Biochemist: The target is the nucleotide-binding protein Chy400_2003 from Chloroflexus aurantiacus.

Its sequence is: MPAENSFDIVSDFDQQELVNAVDQTLREVQTRYDLKDAGVTITLTKTELIIEADSEMSLRSVRDVLETKALRRKLSLKIFDYGKPTDASGGRVRQVVTLRRGIDSELAKKLSKMIRDRFPKVQPRIQGDSLRVAGKSRDELQAVIAFLREREGEIPVPLQMTNYR

The starting minibinder is: NDEVREALLDILEAIAIILRALRYKYEKRAPRSGLAKRAAERLSALVRAVLNTGLSVQATFDILDEIEREENQ

The two are predicted to dock like this:
Amino acid sequence: MPAENSFDIVSDFDQQELVNAVDQTLREVQTRYDLKDAGVTITLTKTELIIEADSEMSLRSVRDVLETKALRRKLSLKIFDYGKPTDASGGRVRQVVTLRRGIDSELAKKLSKMIRDRFPKVQPRIQGDSLRVAGKSRDELQAVIAFLREREGEIPVPLQMTNYR
Amino acid sequence: NDEVREALLDILEAIAIILRALRYKYEKRAPRSGLAKRAAERLSALVRAVLNTGLSVQATFDILDEIEREENQ
């Protein structure tokens, strides 16, 4: 269909910026009186971030620092899915933070329904971990984007619109 | 607008630093004082409010950046 317009909805973040935010967090932890002796570790992979500390109080403080550094690097705090703190060896506490990347099937269905309900001529299609939105009117596609930005508070992940055709 | 955005985030970070330091003072006293525990909890809520304001600053400046791009077309 050569005359149809489209864009993709994705959810992603810059992993290197997250690495940098974690590094900045650990450097601040090393200098703070309340944290330097708390045995703080942060292990970062592409899918999760694991924080260990000597107490839930220290763990909370580390999260505060991490979120501040992430914010400064333009990372959405919605990427952090905090699990419940659990006990670790030696009386320590551990918290697994799942990193939200991509749009899972349940969210894709929710977004598709939201779009179709308001914009019946627009065709959202699920494509793996992203959503393609197609339509004949460029103005209508811009209205879809504005609609999603207006409803950011209802959406549990950061969204980016890309691949405009 | 990058300079203004960075300045606002600098201010919010400074506020968060002050609030965290104050929270730490009362967290040390919390085992011996229920009032100190309550104060620490309220200070934690204030830190979260400051961080949420930072997210709002980011979102607002995304809109301002979009306006600037449209005016340059």

Structural biologist: All the structures and binding outcomes we discuss are computed, and none is measured.

Biochemist: The first variant is R20M, in binder helix 1. What does Arg20 touch?

Structural biologist: The starting binder cannot be placed reliably, so its contacts are unknown. With methionine, predicted affinity rises sharply, and this becomes the parent sequence. Met20 rests against the target's Asp64, suggesting that a flexible, uncharged side chain fits here despite the nearby acid.

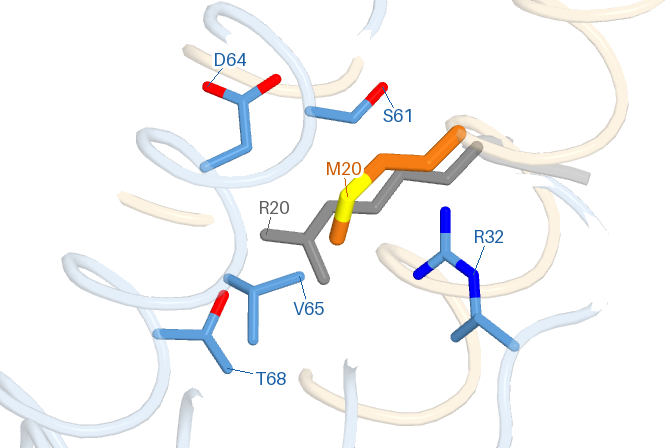
R20M near target Arg32, Ser61, Asp64, Val65 and Thr68, with the old side chain gray, the new one orange and target residues blue. In every panel, a dashed line is a polar contact in that particular model; the text goes by what most predictions agree on, which may be fewer bonds.

Biochemist: What about L35R/L55A, in helix 2?

Structural biologist: Leu35 has no lasting contact, while Leu55 leans on target Leu77. Predicted affinity is about the same, so the parent sequence stays. Arg35 finds no stable partner, and Ala55 grazes target Leu71. Gains and losses elsewhere may cancel: a salt bridge forms to target Arg149 as one to Lys74 disappears.

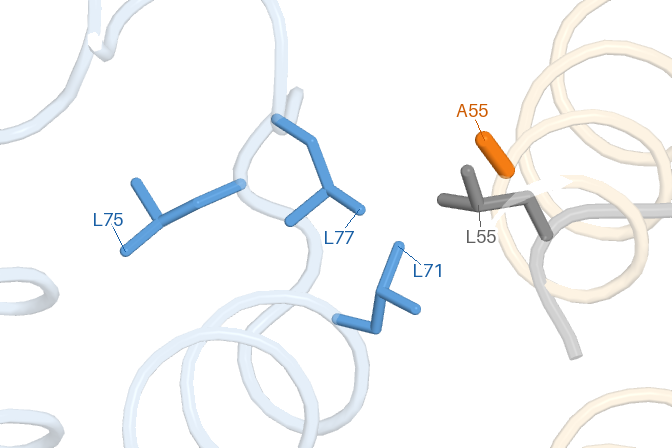
L55A beside target Leu71, Leu75 and Leu77.

Biochemist: And Q58D?

Structural biologist: Gln58 hydrogen-bonds to the target backbone at Leu71 and Arg72 and lies against Lys74. The variant is expected to be a much weaker binder and is dropped. It has no reliable binding arrangement, perhaps because aspartate, unlike an amide, cannot donate hydrogen bonds to backbone carbonyls.

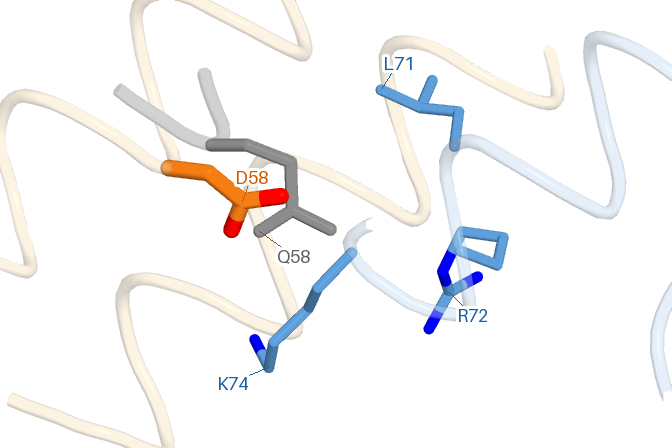
Q58D beside target Leu71, Arg72 and Lys74.

Biochemist: What does E27V do in helix 1?

Structural biologist: Glu27 touches target Met57 and forms a salt bridge with Arg60. Predicted affinity falls, so glutamate stays. Valine still meets Met57 but cannot pair with the arginine, a likely cause. The bridge from binder Arg48 to target Asp64 also goes.

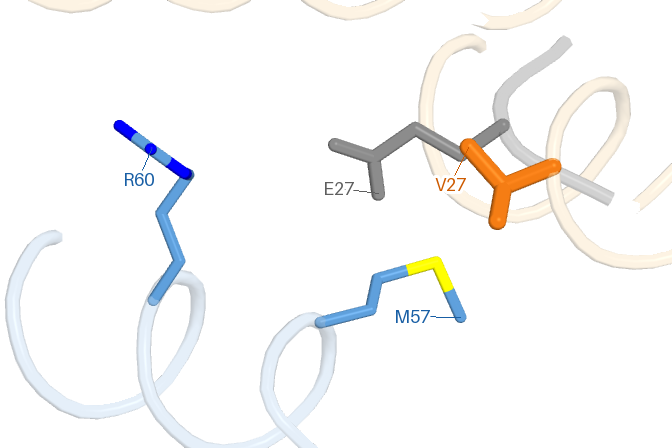
E27V with target Met57 and Arg60.

Biochemist: How does D10E/Y24V fare?

Structural biologist: Asp10 pairs with target Arg72, and Tyr24 covers target Asp34 and Met57. Predicted affinity falls steeply, and neither substitution is kept. Glu10 only brushes Arg72, while Val24 retains Asp34 but loses Met57. The longer acid may be misaligned, or valine too small to replace the ring, but their effects cannot be separated here.

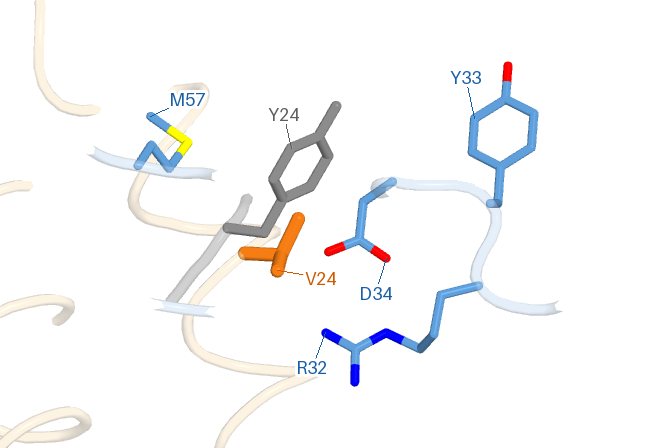
Y24V near target Arg32, Tyr33, Asp34 and Met57.

Biochemist: What happens with G54M, in helix 2?

Structural biologist: Gly54 hardly reaches target Leu71. This variant is expected to be a stronger binder and becomes the parent sequence. Met54 settles against target Leu71 and Arg72, although binder Leu51 loses some packing. Methionine probably fills space that glycine leaves empty, and it also favors a helix more.

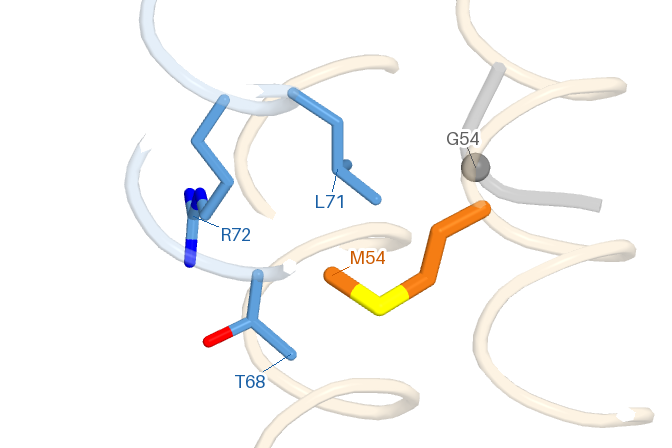
G54M with target Thr68, Leu71 and Arg72.

Biochemist: And I17N/L55A?

Structural biologist: Ile17 skims target Glu28 and Arg32, and Leu55 now contacts target Leu71 and Leu77. Predicted affinity rises, and both substitutions join the parent sequence. Asn17 still only skims the same residues, Ala55 grazes Leu71, and binder Leu51 regains packing against target Glu67 and Leu71. A polar residue may suit the charged surroundings of position 17, or alanine may let Leu51 settle, but neither earns the credit alone.

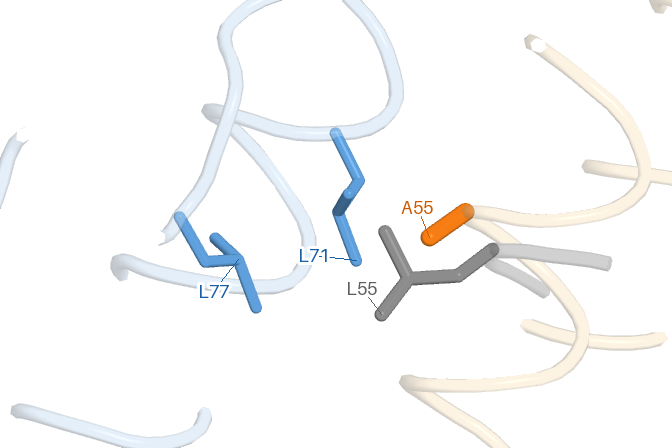
L55A beside target Leu71 and Leu77.

Biochemist: What if that amide is lengthened, with N17Q?

Structural biologist: Asn17 sits at the edge of target Glu28 and Arg32. Predicted affinity is essentially unchanged, so asparagine remains. Gln17 hydrogen-bonds to Glu28, a bond that may merely replace one to water.

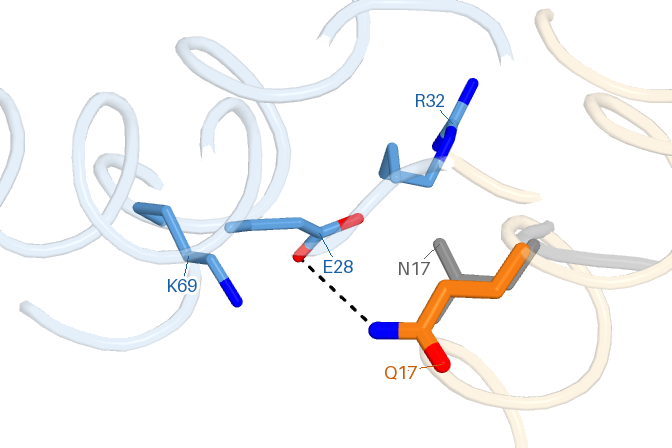
N17Q near target Glu28, Arg32 and Lys69.

Biochemist: How about L9Q/M20L, both in helix 1?

Structural biologist: Leu9 lies against target Arg72 and hydrogen-bonds to it through the binder backbone, while Met20 meets target Asp64. The variant is expected to be a far weaker binder and is set aside. Both new residues preserve those contacts, yet binder Met54 loses target Thr68, and binder Gln58 loses its bonds to the target backbone. Branched leucine might shift how the helices sit, though the local contacts do not explain the drop.

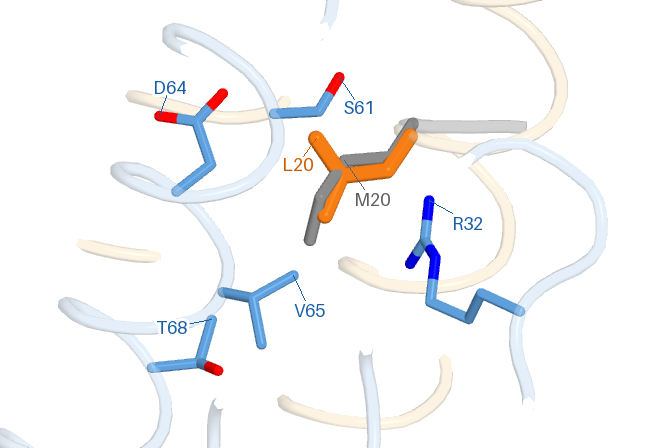
M20L among target Arg32, Ser61, Asp64, Val65 and Thr68.

Biochemist: What comes of A16F/Q58N?

Structural biologist: Ala16 scarcely touches target Thr68, and Gln58 bonds to the target backbone at Leu71 and Arg72. Predicted affinity rises, making this the parent sequence. Phe16 spreads across target Asp64, Val65 and Thr68, while Asn58 keeps the bond to Leu71. Binder Asn17 also gains a hydrogen bond to target Arg32. The ring plausibly buries more surface while the shorter amide remains a donor, but the gain belongs to the pair.

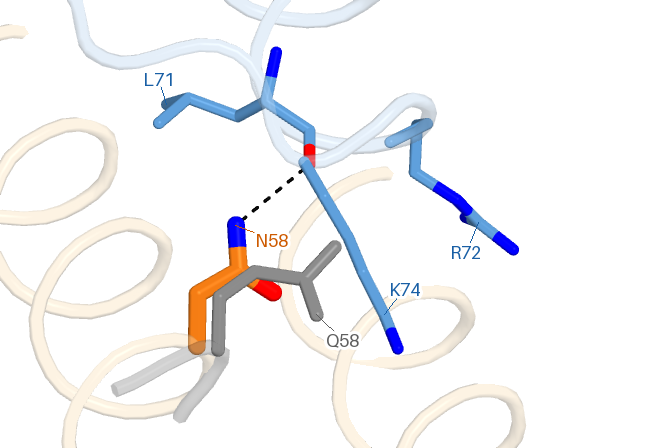
Q58N beside target Leu71, Arg72 and Lys74.

Biochemist: And shortening an acid, with E13D?

Structural biologist: Glu13 forms salt bridges with target Lys69 and Arg72 but lies near the similarly charged Glu28. Predicted affinity holds level, and the parent sequence stands. Asp13 keeps only the Arg72 bridge, so less repulsion from Glu28 may offset losing Lys69.

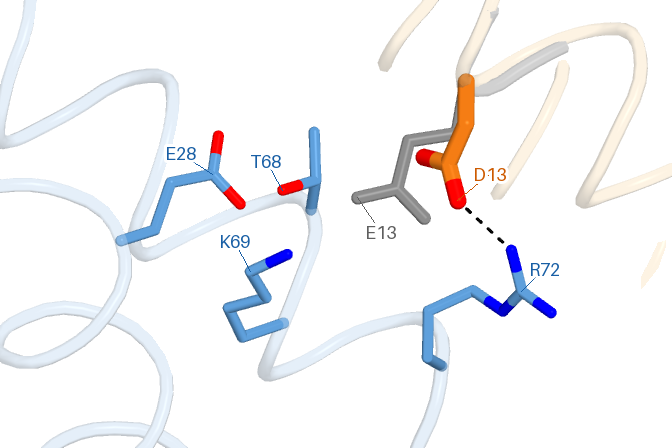
E13D with target Glu28, Thr68, Lys69 and Arg72.

Biochemist: What does N17Q do in the present parent sequence?

Structural biologist: Here Asn17 hydrogen-bonds to target Arg32. Predicted affinity again stays about the same, and the substitution is not kept. Gln17 bonds to both Glu28 and Arg32 of the target, so extra polar contacts at this position seem to be worth little.

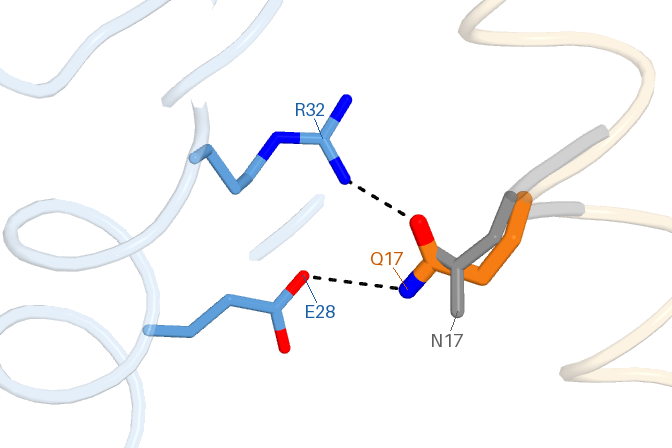
N17Q with target Glu28 and Arg32.

Biochemist: What about a different ring, F16H?

Structural biologist: Phe16 covers target Asp64, Val65 and Thr68. The histidine variant is expected to be a weaker binder, so phenylalanine stays. His16 retains Asp64 and Thr68 but loses Val65, and binder Asn17 lets go of target Arg32. This patch appears to prefer the larger, more hydrophobic ring.

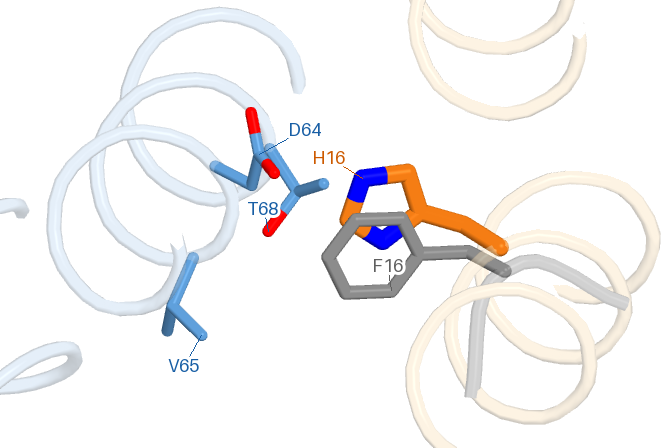
F16H against target Asp64, Val65 and Thr68.

Biochemist: How does R5Y/L9Q compare?

Structural biologist: Arg5 rests on target Lys74 despite their shared charge, and Leu9 contacts target Arg72. Predicted affinity shows no real change, and neither substitution is adopted. Tyr5 still meets Lys74, and Gln9 keeps the packing and backbone hydrogen bond to Arg72. Glutamine seems tolerated, which points toward M20L in the L9Q/M20L loss, although the surrounding sequence differs.

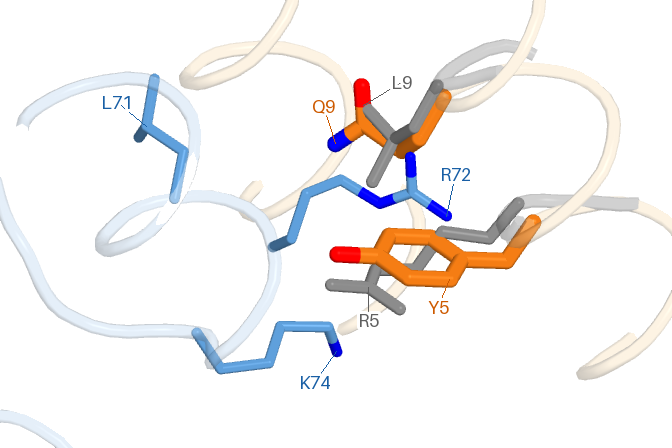
R5Y/L9Q near target Leu71, Arg72 and Lys74.

Biochemist: And L51N/N58M, in helix 2?

Structural biologist: Leu51 sits against target Asp64, Glu67 and Thr68, and Asn58 bonds to the backbone of target Leu71. Predicted affinity falls a long way, so the parent sequence is retained. Asn51 trades its packing for a hydrogen bond to Glu67, while Met58 touches target Lys74 and has no side-chain donor. Binder Arg48 also loses its salt bridges to Asp64 and Glu67. Any of these losses could contribute.

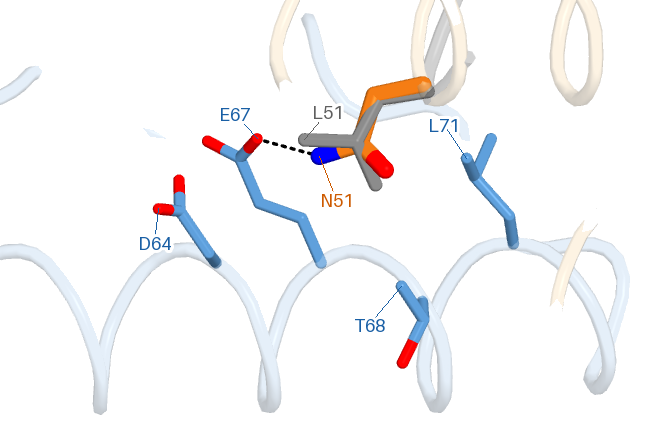
L51N with target Asp64, Glu67, Thr68 and Leu71.

Biochemist: What does L51Y do by itself?

Structural biologist: It replaces the same leucine over target Asp64, Glu67 and Thr68. The variant is expected to be a weaker binder and is not carried forward. Tyr51 keeps that packing, reaches target Leu77 and hydrogen-bonds to both acids, but binder Arg48 again loses its bridges to them. A polar group at position 51 may compete with Arg48, so added contacts can displace more useful ones.

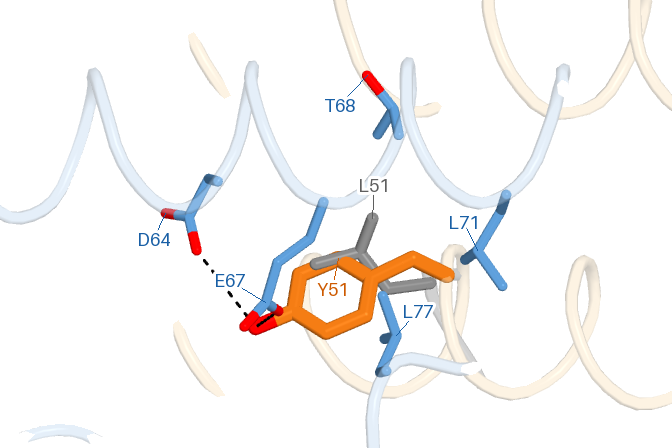
L51Y among target Asp64, Glu67, Thr68, Leu71 and Leu77.

Biochemist: How about A21L, in helix 1?

Structural biologist: Ala21 makes glancing contact with target Tyr33. Predicted affinity is much the same, and alanine stays. Leu21 has no persistent target contact, so its extra bulk probably lies outside the interface.

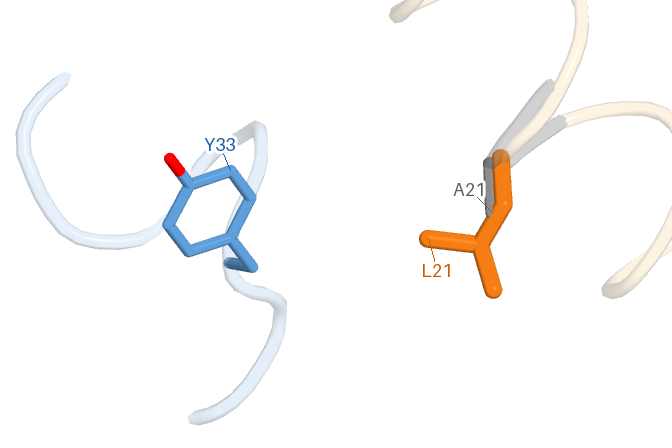
A21L near target Tyr33.

Biochemist: And D10Y?

Structural biologist: Asp10 forms a salt bridge with target Arg72. Predicted affinity hardly moves, leaving the parent sequence in place. Tyr10 only brushes Arg72, while binder Met54 gains packing there. The bridge seems dispensable or compensated, which makes Y24V the likelier cause of the D10E/Y24V loss.

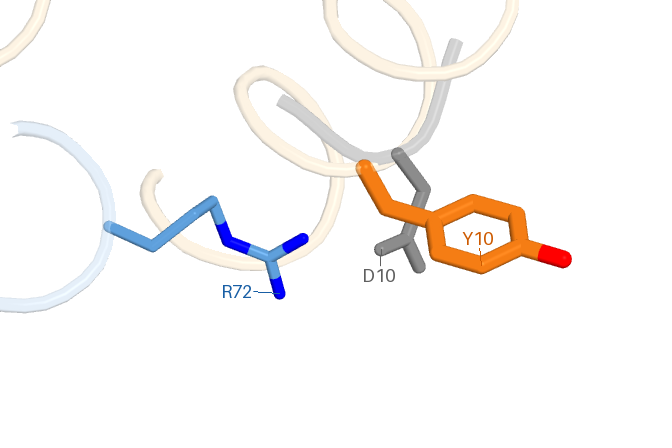
D10Y beside target Arg72.

Biochemist: Which design ranks highest overall?

Structural biologist: The one carrying A16F/I17N/R20M/G54M/L55A/Q58N. Its interface is confidently modelled, and it is expected to be a much stronger binder than the start.

Its sequence is: NDEVREALLDILEAIFNILMALRYKYEKRAPRSGLAKRAAERLSALVRAVLNTMASVNATFDILDEIEREENQ

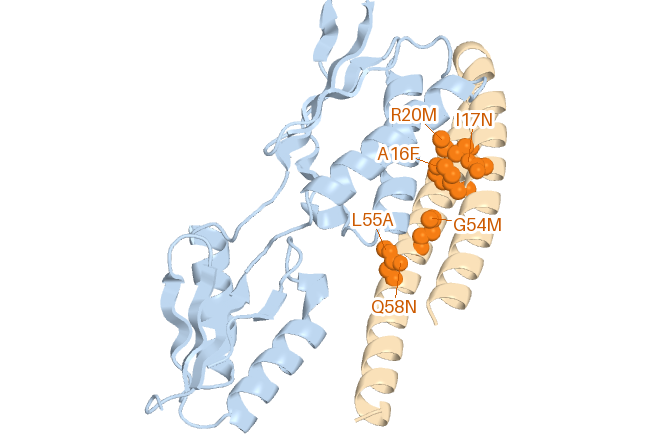
The whole final complex, with the target pale blue, the binder pale orange and side chains that differ from the start as orange spheres.

Biochemist: So what does this target want from a binder?

Structural biologist: The predictions favor nonpolar side chains along the target's helical face from Ser61 to Leu71. On the binder, that means phenylalanine at 16, methionine at 20 and 54, and leucine at 51. Binder Tyr24 probably needs its bulk to span target Tyr33, Asp34 and Met57.

Around that core, they favor specific polar partners: binder Glu27 for target Arg60, binder Arg48 for target Asp64 and Glu67, and an amide at 58 for the backbone of target Leu71. Binder acids at 6, 10 and 13 surround target Arg72, though 10 and 13 tolerate some change, as do 5, 17 and 21.

The predictions argue against arginine and probably leucine at binder position 20, histidine at 16, valine at 27 and probably 24, aspartate at 58, and polar side chains at 51 that may cost Arg48 its salt bridges.